Interviewer: What is the target?

Designer: An immunity protein 35 domain-containing protein from Bacteroidota, possibly just one domain of it.

Interviewer: The target's sequence is MITVEQARDIALAELARALPKYDFVLLDDETVTMPYGWIFWYNTRKYLETGDIMASTPGNAPFVVERSDGRIHYLPTGVPFPEALRKVERIIEAR

The starting binder, a nanobody numbered sequentially along its chain, is EVQLVESGGGLVQAGGSLRLSCVASGITLSNTGNAWYRQPPGNERDWVATIPGKRTFYADSVKGRFTVSRDNAKNTLYLQMNSLEPEDTATYYCWDYLHRIWGQGTLVTVSS

Here is the predicted structure of the unmutated complex.
Amino acid sequence: MITVEQARDIALAELARALPKYDFVLLDDETVTMPYGWIFWYNTRKYLETGDIMASTPGNAPFVVERSDGRIHYLPTGVPFPEALRKVERIIEAR
Amino acid sequence: EVQLVESGGGLVQAGGSLRLSCVASGITLSNTGNAWYRQPPGNERDWVATIPGKRTFYADSVKGRFTVSRDNAKNTLYLQMNSLEPEDTATYYCWDYLHRIWGQGTLVTVSS
């Protein structure tokens, strides 16, 4: 089991590893606690600091960091939100 | 004890509006992820809207007509329902993703 602080560090490392094109930061006040982990959202530093919608990137898929081992699952953005959650939950349950 | 209690349901004519409330006790709603579902008579529960933090997501059938919100100071989830249609007739339930609990429901009946 990992802590939310460890999950946040994993989320920051994921932004740096997989999404380096933009200066992405976590939107900490939007982090959601789930039984199986945490959902992290992100956008550009400029958007976070200014609220300027023109600095915001569209289609940012949020991701889950699992509570058990810190594994990352991106939520699809083109489906109803419960369906996106269910897809991730099925993967977690199958392991 | 932990519970979610919905209120604000009733009989309304098509085209009308209602605001539902869901008051939480024994848990805090903020940043836990909350949702509204509805169960039409004789049918399964259908998803209506989710507020998983500050963001909001809606079923296609209610987009533009319904608004989900949360008042953290009152520990209350809201559903503003506008332009109601007979197909919106259902028992409406609130849901908390973290604690995995349902409310008891409030009935909404939309007449033509």

Where is the site?

Designer: It spans the target's strand residues Val32, Thr33, Met34 and Trp41, helical Glu30, Phe81, Pro82 and Leu85, and loop residues including Pro35 and Pro80. All structures and outcomes here are computed, so nothing said about binding is a measurement.

Interviewer: What does changing the nanobody's Leu98 to Arg, in CDR3, do?

Designer: The candidate scores far below the parent, the best design so far. Leu98 lies against the target's Thr33, Met34 and Pro35, while the Arg version has no reliable pose. A charge probably suits that largely nonpolar patch poorly.

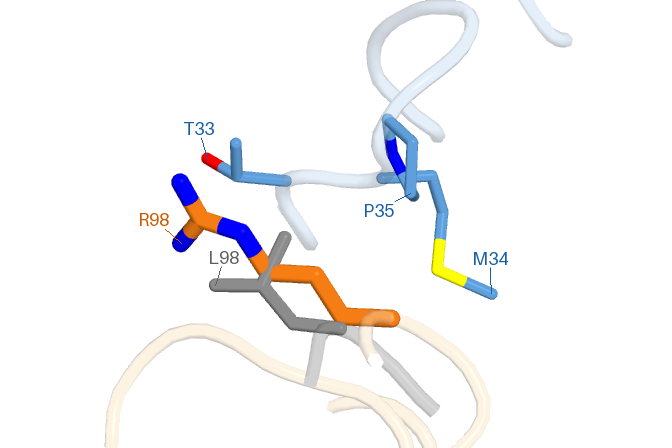
Leu98 to Arg beside Thr33, Met34 and Pro35, with the old side chain gray, the new one orange and target residues blue. Here and below, any dashes link polar atoms that lie close in one sampled model; the description keeps to bonds found in a majority of the models.

Interviewer: And Asn31 to Arg in CDR1, with Gly53 to Ser in CDR2?

Designer: It scores about level, so the parent stays. Position 31 loses its backbone hydrogen bond to target Thr33. Ser53, where glycine only grazed target Val32, bonds to the target's Asp29 backbone and rests against Glu30. Loss and gain may cancel.

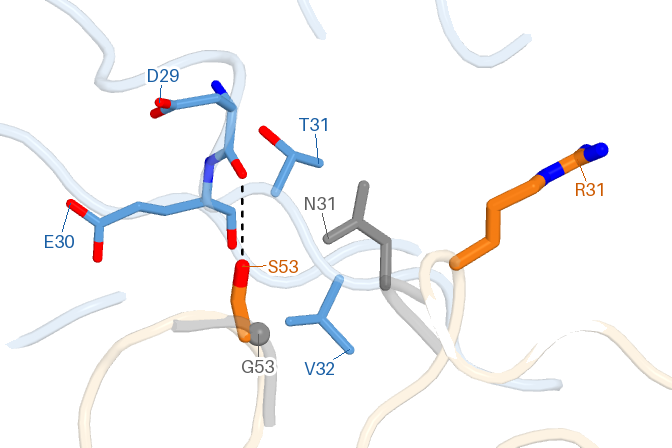
Gly53 to Ser and Asn31 to Arg, with target Asp29, Glu30, Thr31 and Val32.

Interviewer: What about Pro52 to Ala in CDR2?

Designer: That scores above the parent and replaces it. Proline touched target Trp41 and Phe81, and alanine keeps only Phe81. Contacts alone don't explain the gain, though a smaller, less rigid residue may let the loop settle.

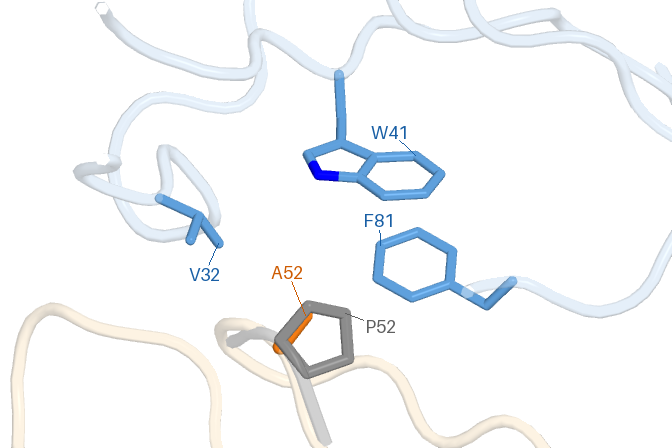
Pro52 to Ala near target Val32, Trp41 and Phe81.

Interviewer: Tyr97 to Ala with Leu98 to Phe, both in CDR3?

Designer: The pair lands far below the parent, without a dependable pose. Tyr97 covered target Met34 and Leu85, which alanine is probably too short to do, but Leu98's packing is altered too, so neither change can be singled out.

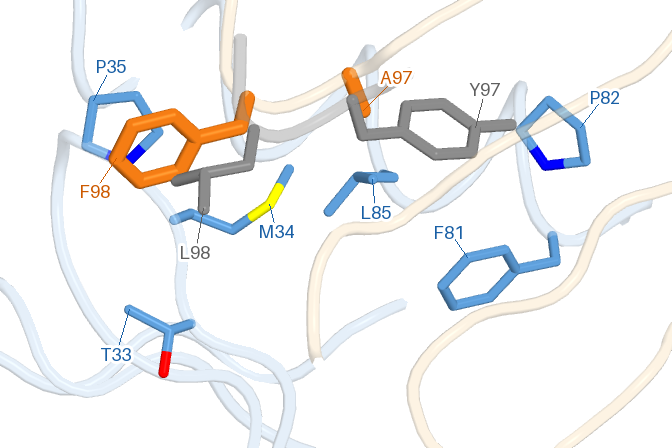
Tyr97 to Ala and Leu98 to Phe, with target Met34, Pro35 and Leu85.

Interviewer: Suppose Tyr97 goes to Asn and Leu98 to Gly.

Designer: It scores far below the parent, and its placement is uncertain. Together the changes remove most of the hydrophobic surface that met the target's Met34, Pro35 and Leu85, a likely cause.

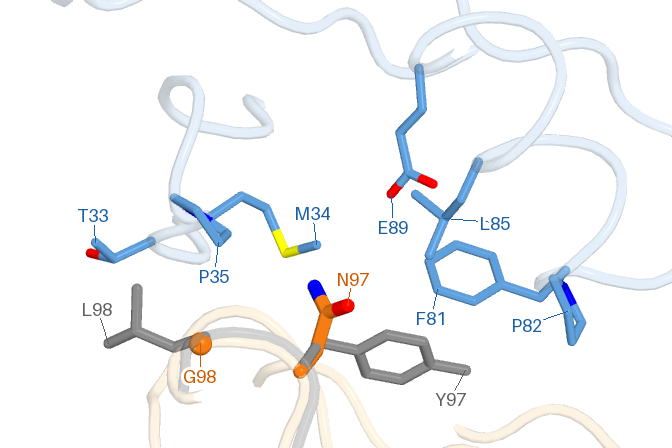
Tyr97 to Asn and Leu98 to Gly, laid onto the parent's pose near target Met34, Pro35 and Leu85.

Interviewer: How does Gly53 to Asp fare?

Designer: Far below the parent, with no convincing pose. Glycine sat lightly against target Glu30 and Val32. Serine was accommodated here in an earlier pair, so I suspect repulsion between aspartate and Glu30 more than a strict need for glycine.

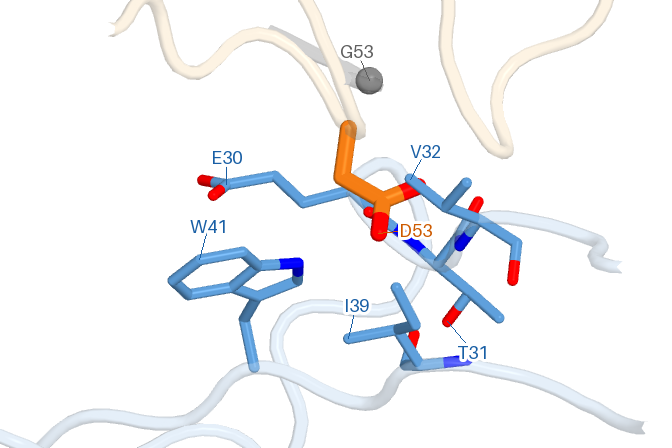
Gly53 to Asp, overlaid on the parent's pose near target Glu30 and Val32.

Interviewer: Asn31 to Arg, together with Tyr97 to Pro?

Designer: This candidate falls far below the parent. With no trustworthy pose, neither the bond to target Thr33 nor the packing against Met34 and Leu85 can be counted on. Arg31 appeared in a level candidate, which points toward proline, with its missing aromatic ring and constrained backbone.

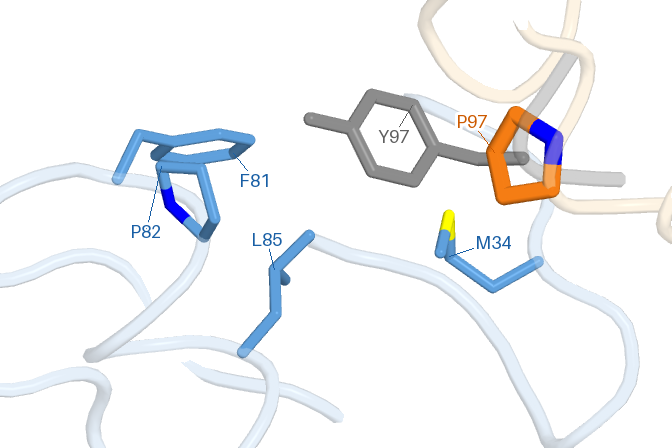
Tyr97 to Pro, placed on the parent's pose beside target Met34 and Leu85.

Interviewer: And Asn31 to Lys with Leu98 to Tyr?

Designer: That scores below the parent. Lys31 keeps the backbone bond, and Tyr98 still meets target Thr33, Met34 and Pro35. The nanobody's Arg55 gains packing against target Glu30, but its Arg100 loses Pro35. The bulkier ring may displace that neighbour, though lysine could contribute.

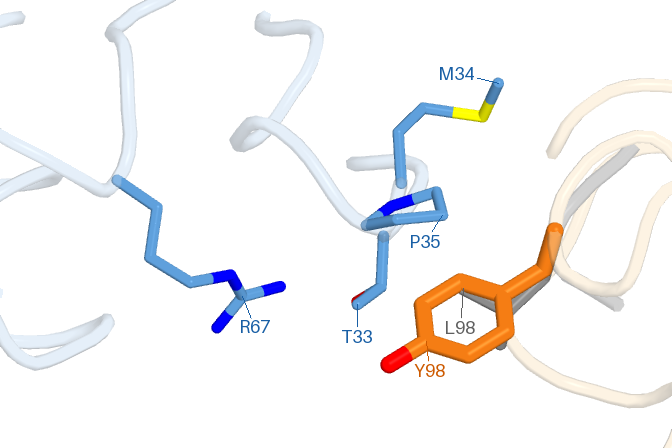
Leu98 to Tyr with target Thr33, Met34 and Pro35.

Interviewer: What happens with Ala52 to Ile?

Designer: It drops far below the parent. Isoleucine keeps target Phe81 and adds Val32, yet the nanobody's Asn31 loses its backbone bond to Thr33. The branched side chain may wedge the partners apart, so an extra contact need not help.

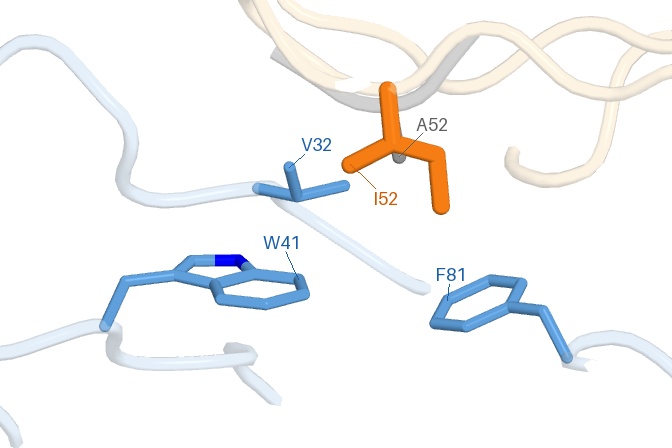
Ala52 to Ile among target Val32, Trp41 and Phe81.

Interviewer: Lys54 to Leu in CDR2, plus Tyr97 to Arg?

Designer: Together they score far below the parent and leave the pose unresolved. Lys54 lay against target Asp29 and Glu30, with a salt bridge to Asp29 that leucine cannot make. Arginine meanwhile brings charge toward the target's greasy Met34 and Leu85. Either could hurt.

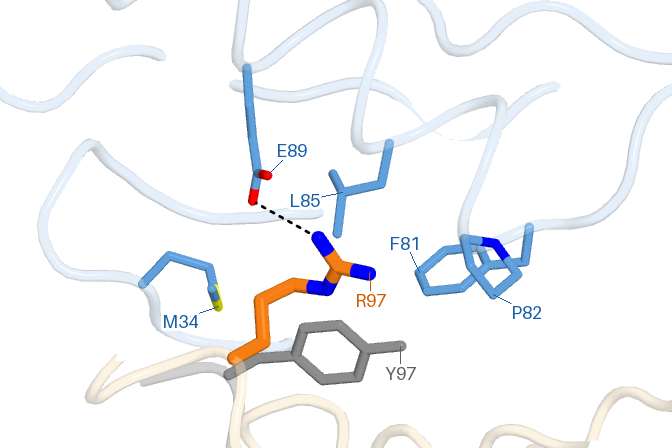
Tyr97 to Arg near target Met34, Leu85 and Glu89.

Interviewer: What of Gly33 to Ala in CDR1, with Lys54 to Ser?

Designer: It scores above the parent, and both changes carry forward. Ala33, like glycine, just brushes target Val32. Ser54 trades the Asp29 salt bridge for backbone and side-chain hydrogen bonds to target Glu30, while the nanobody's Thr32 gains one to the target's Thr33 backbone. Those bonds plausibly help, but the credit can't be divided.

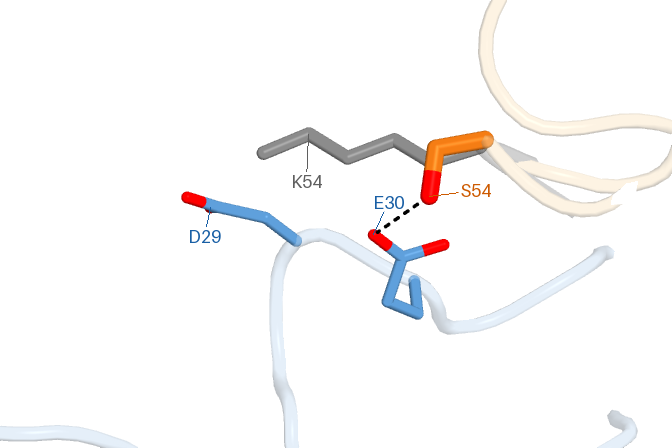
Lys54 to Ser beside target Asp29 and Glu30.

Interviewer: Ala52 to Asp and Leu98 to Met?

Designer: The result is far below the parent, with no credible pose. Ala52 now lightly touches target Glu30, Val32, Trp41 and Phe81, a mostly hydrophobic hollow where a carboxylate would probably be costly. Methionine's effect on the packing at 98 can't be separated.

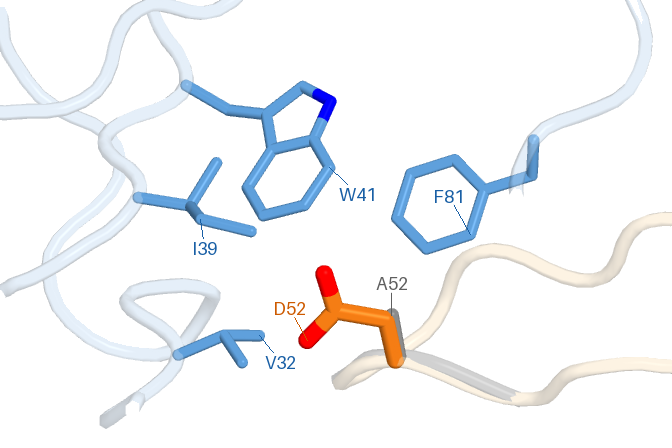
Ala52 to Asp, superimposed on the parent's pose among target Val32, Trp41 and Phe81.

Interviewer: And Arg55 to Pro in CDR2?

Designer: It comes in below the parent. Proline still touches target Trp41 but gives up arginine's salt bridge with Glu30. Losing all contact with Glu30 may be the cost, or proline may strain the loop.

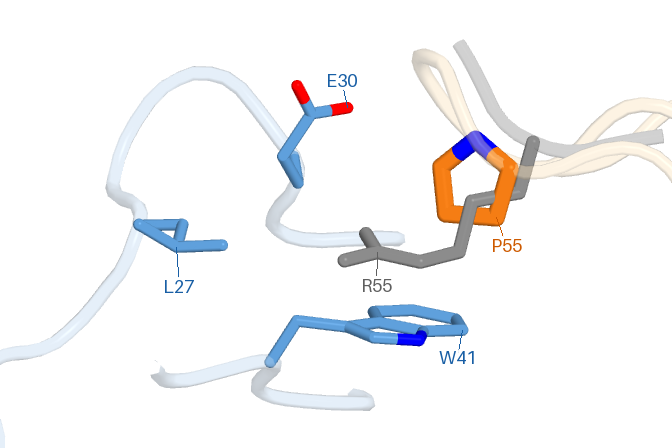
Arg55 to Pro with target Leu27, Glu30 and Trp41.

Interviewer: Thr32 to Ile with Ala33 to His, in CDR1?

Designer: That scores far below the parent, and no firm pose emerges. Isoleucine lacks the hydroxyl for bonding to the target's Thr33 backbone, and histidine may crowd target Val32, which alanine only skimmed. Neither explanation is isolated.

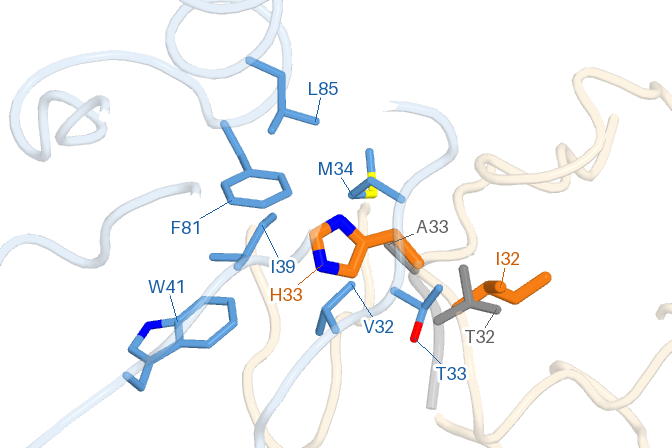
Thr32 to Ile and Ala33 to His, laid onto the parent's pose near target Val32, Thr33 and Met34.

Interviewer: How about Thr32 to Asp with Arg55 to Phe?

Designer: This pair scores above the parent and takes its place. Asp32 loses the bond to target Thr33 and only grazes Val32. Phe55 forfeits the salt bridge but lies against both Glu30 and Trp41 of the target. Aromatic packing may outweigh the lost polar contacts, though aspartate's share is unknown.

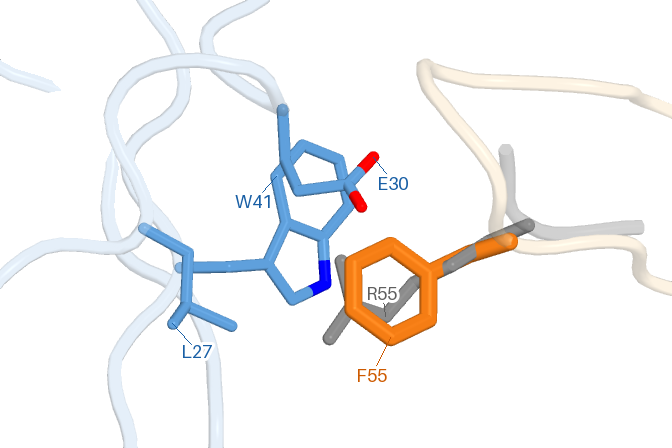
Arg55 to Phe beside target Leu27, Glu30 and Trp41.

Interviewer: What if Ala33 returns to Gly and Phe55 to Arg?

Designer: The candidate scores below the parent. Glycine stays near target Val32 but loses alanine's light touch on Met34. Arginine meets Trp41 without regaining Glu30. That fits a benefit from phenylalanine, alanine or both.

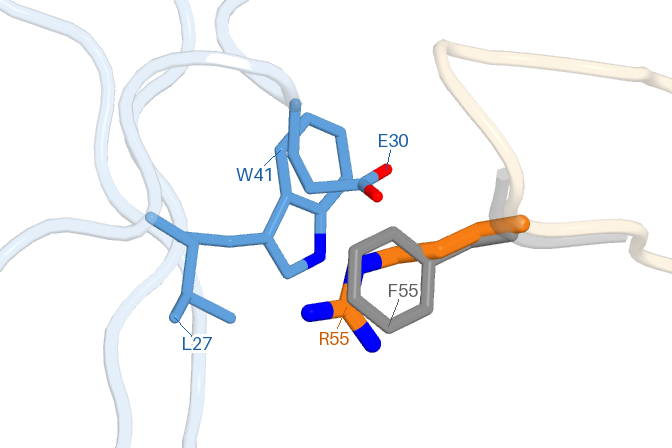
Phe55 to Arg with target Leu27, Glu30 and Trp41.

Interviewer: And Leu98 to His?

Designer: It scores far below the parent. Histidine keeps contact with target Thr33, Met34 and Pro35, but the nanobody's Arg100 loses Pro35, as it did alongside Tyr98. A polar ring apparently fits this patch less well than leucine.

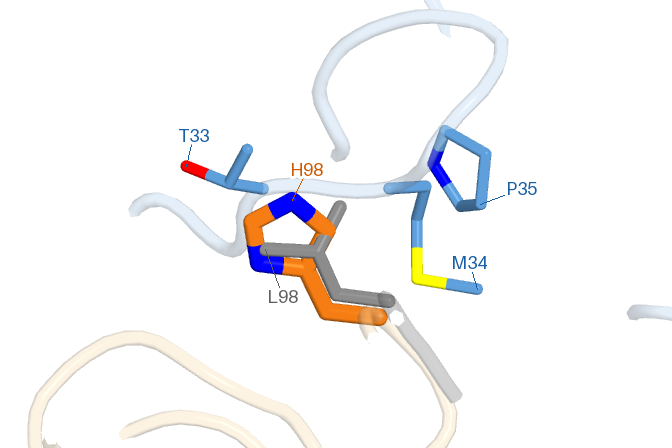
Leu98 to His against target Thr33, Met34 and Pro35.

Interviewer: Which design is best overall?

Designer: The one combining Thr32 to Asp, Gly33 to Ala, Pro52 to Ala, Lys54 to Ser and Arg55 to Phe. It scores far above the start, with a confidently predicted interface.

Its sequence is EVQLVESGGGLVQAGGSLRLSCVASGITLSNDANAWYRQPPGNERDWVATIAGSFTFYADSVKGRFTVSRDNAKNTLYLQMNSLEPEDTATYYCWDYLHRIWGQGTLVTVSS

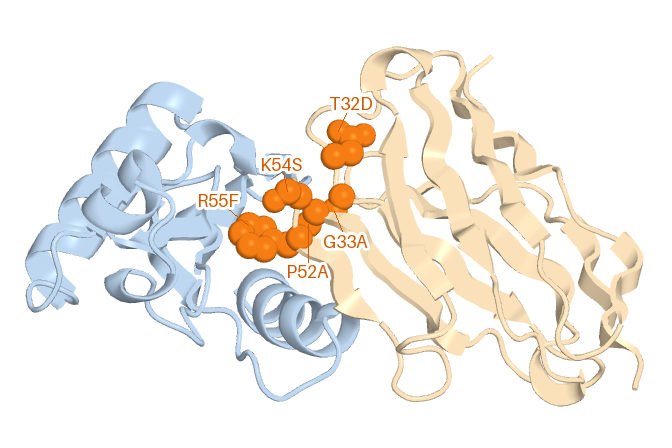
The final complex, with the target pale blue, the binder pale orange and side chains that differ from the start as orange spheres.

Interviewer: So what does this target want from a binder?

Designer: The predictions favor hydrophobic cover from CDR3: Tyr97 on target Met34 and Leu85, and Leu98 on Thr33, Met34 and Pro35, with the nanobody's Arg100 also reaching Pro35. Every candidate altering 97 or 98 scores below its parent, although Tyr97 never changes alone.

The nanobody's Trp47, Thr50 and Phe57 gather around target Phe81, though their replacement is untested, and Asn31 pairs backbones with target Thr33. In CDR2, the predictions favor a small residue at 52. The best design also has a small hydrogen-bonding residue at 54 for target Glu30 and an aromatic at 55 against Trp41, each introduced with another change, and it needs neither starting salt bridge.

They argue against bulk at 52, an acid at 53, proline at 55, and charged or polar replacements for Leu98.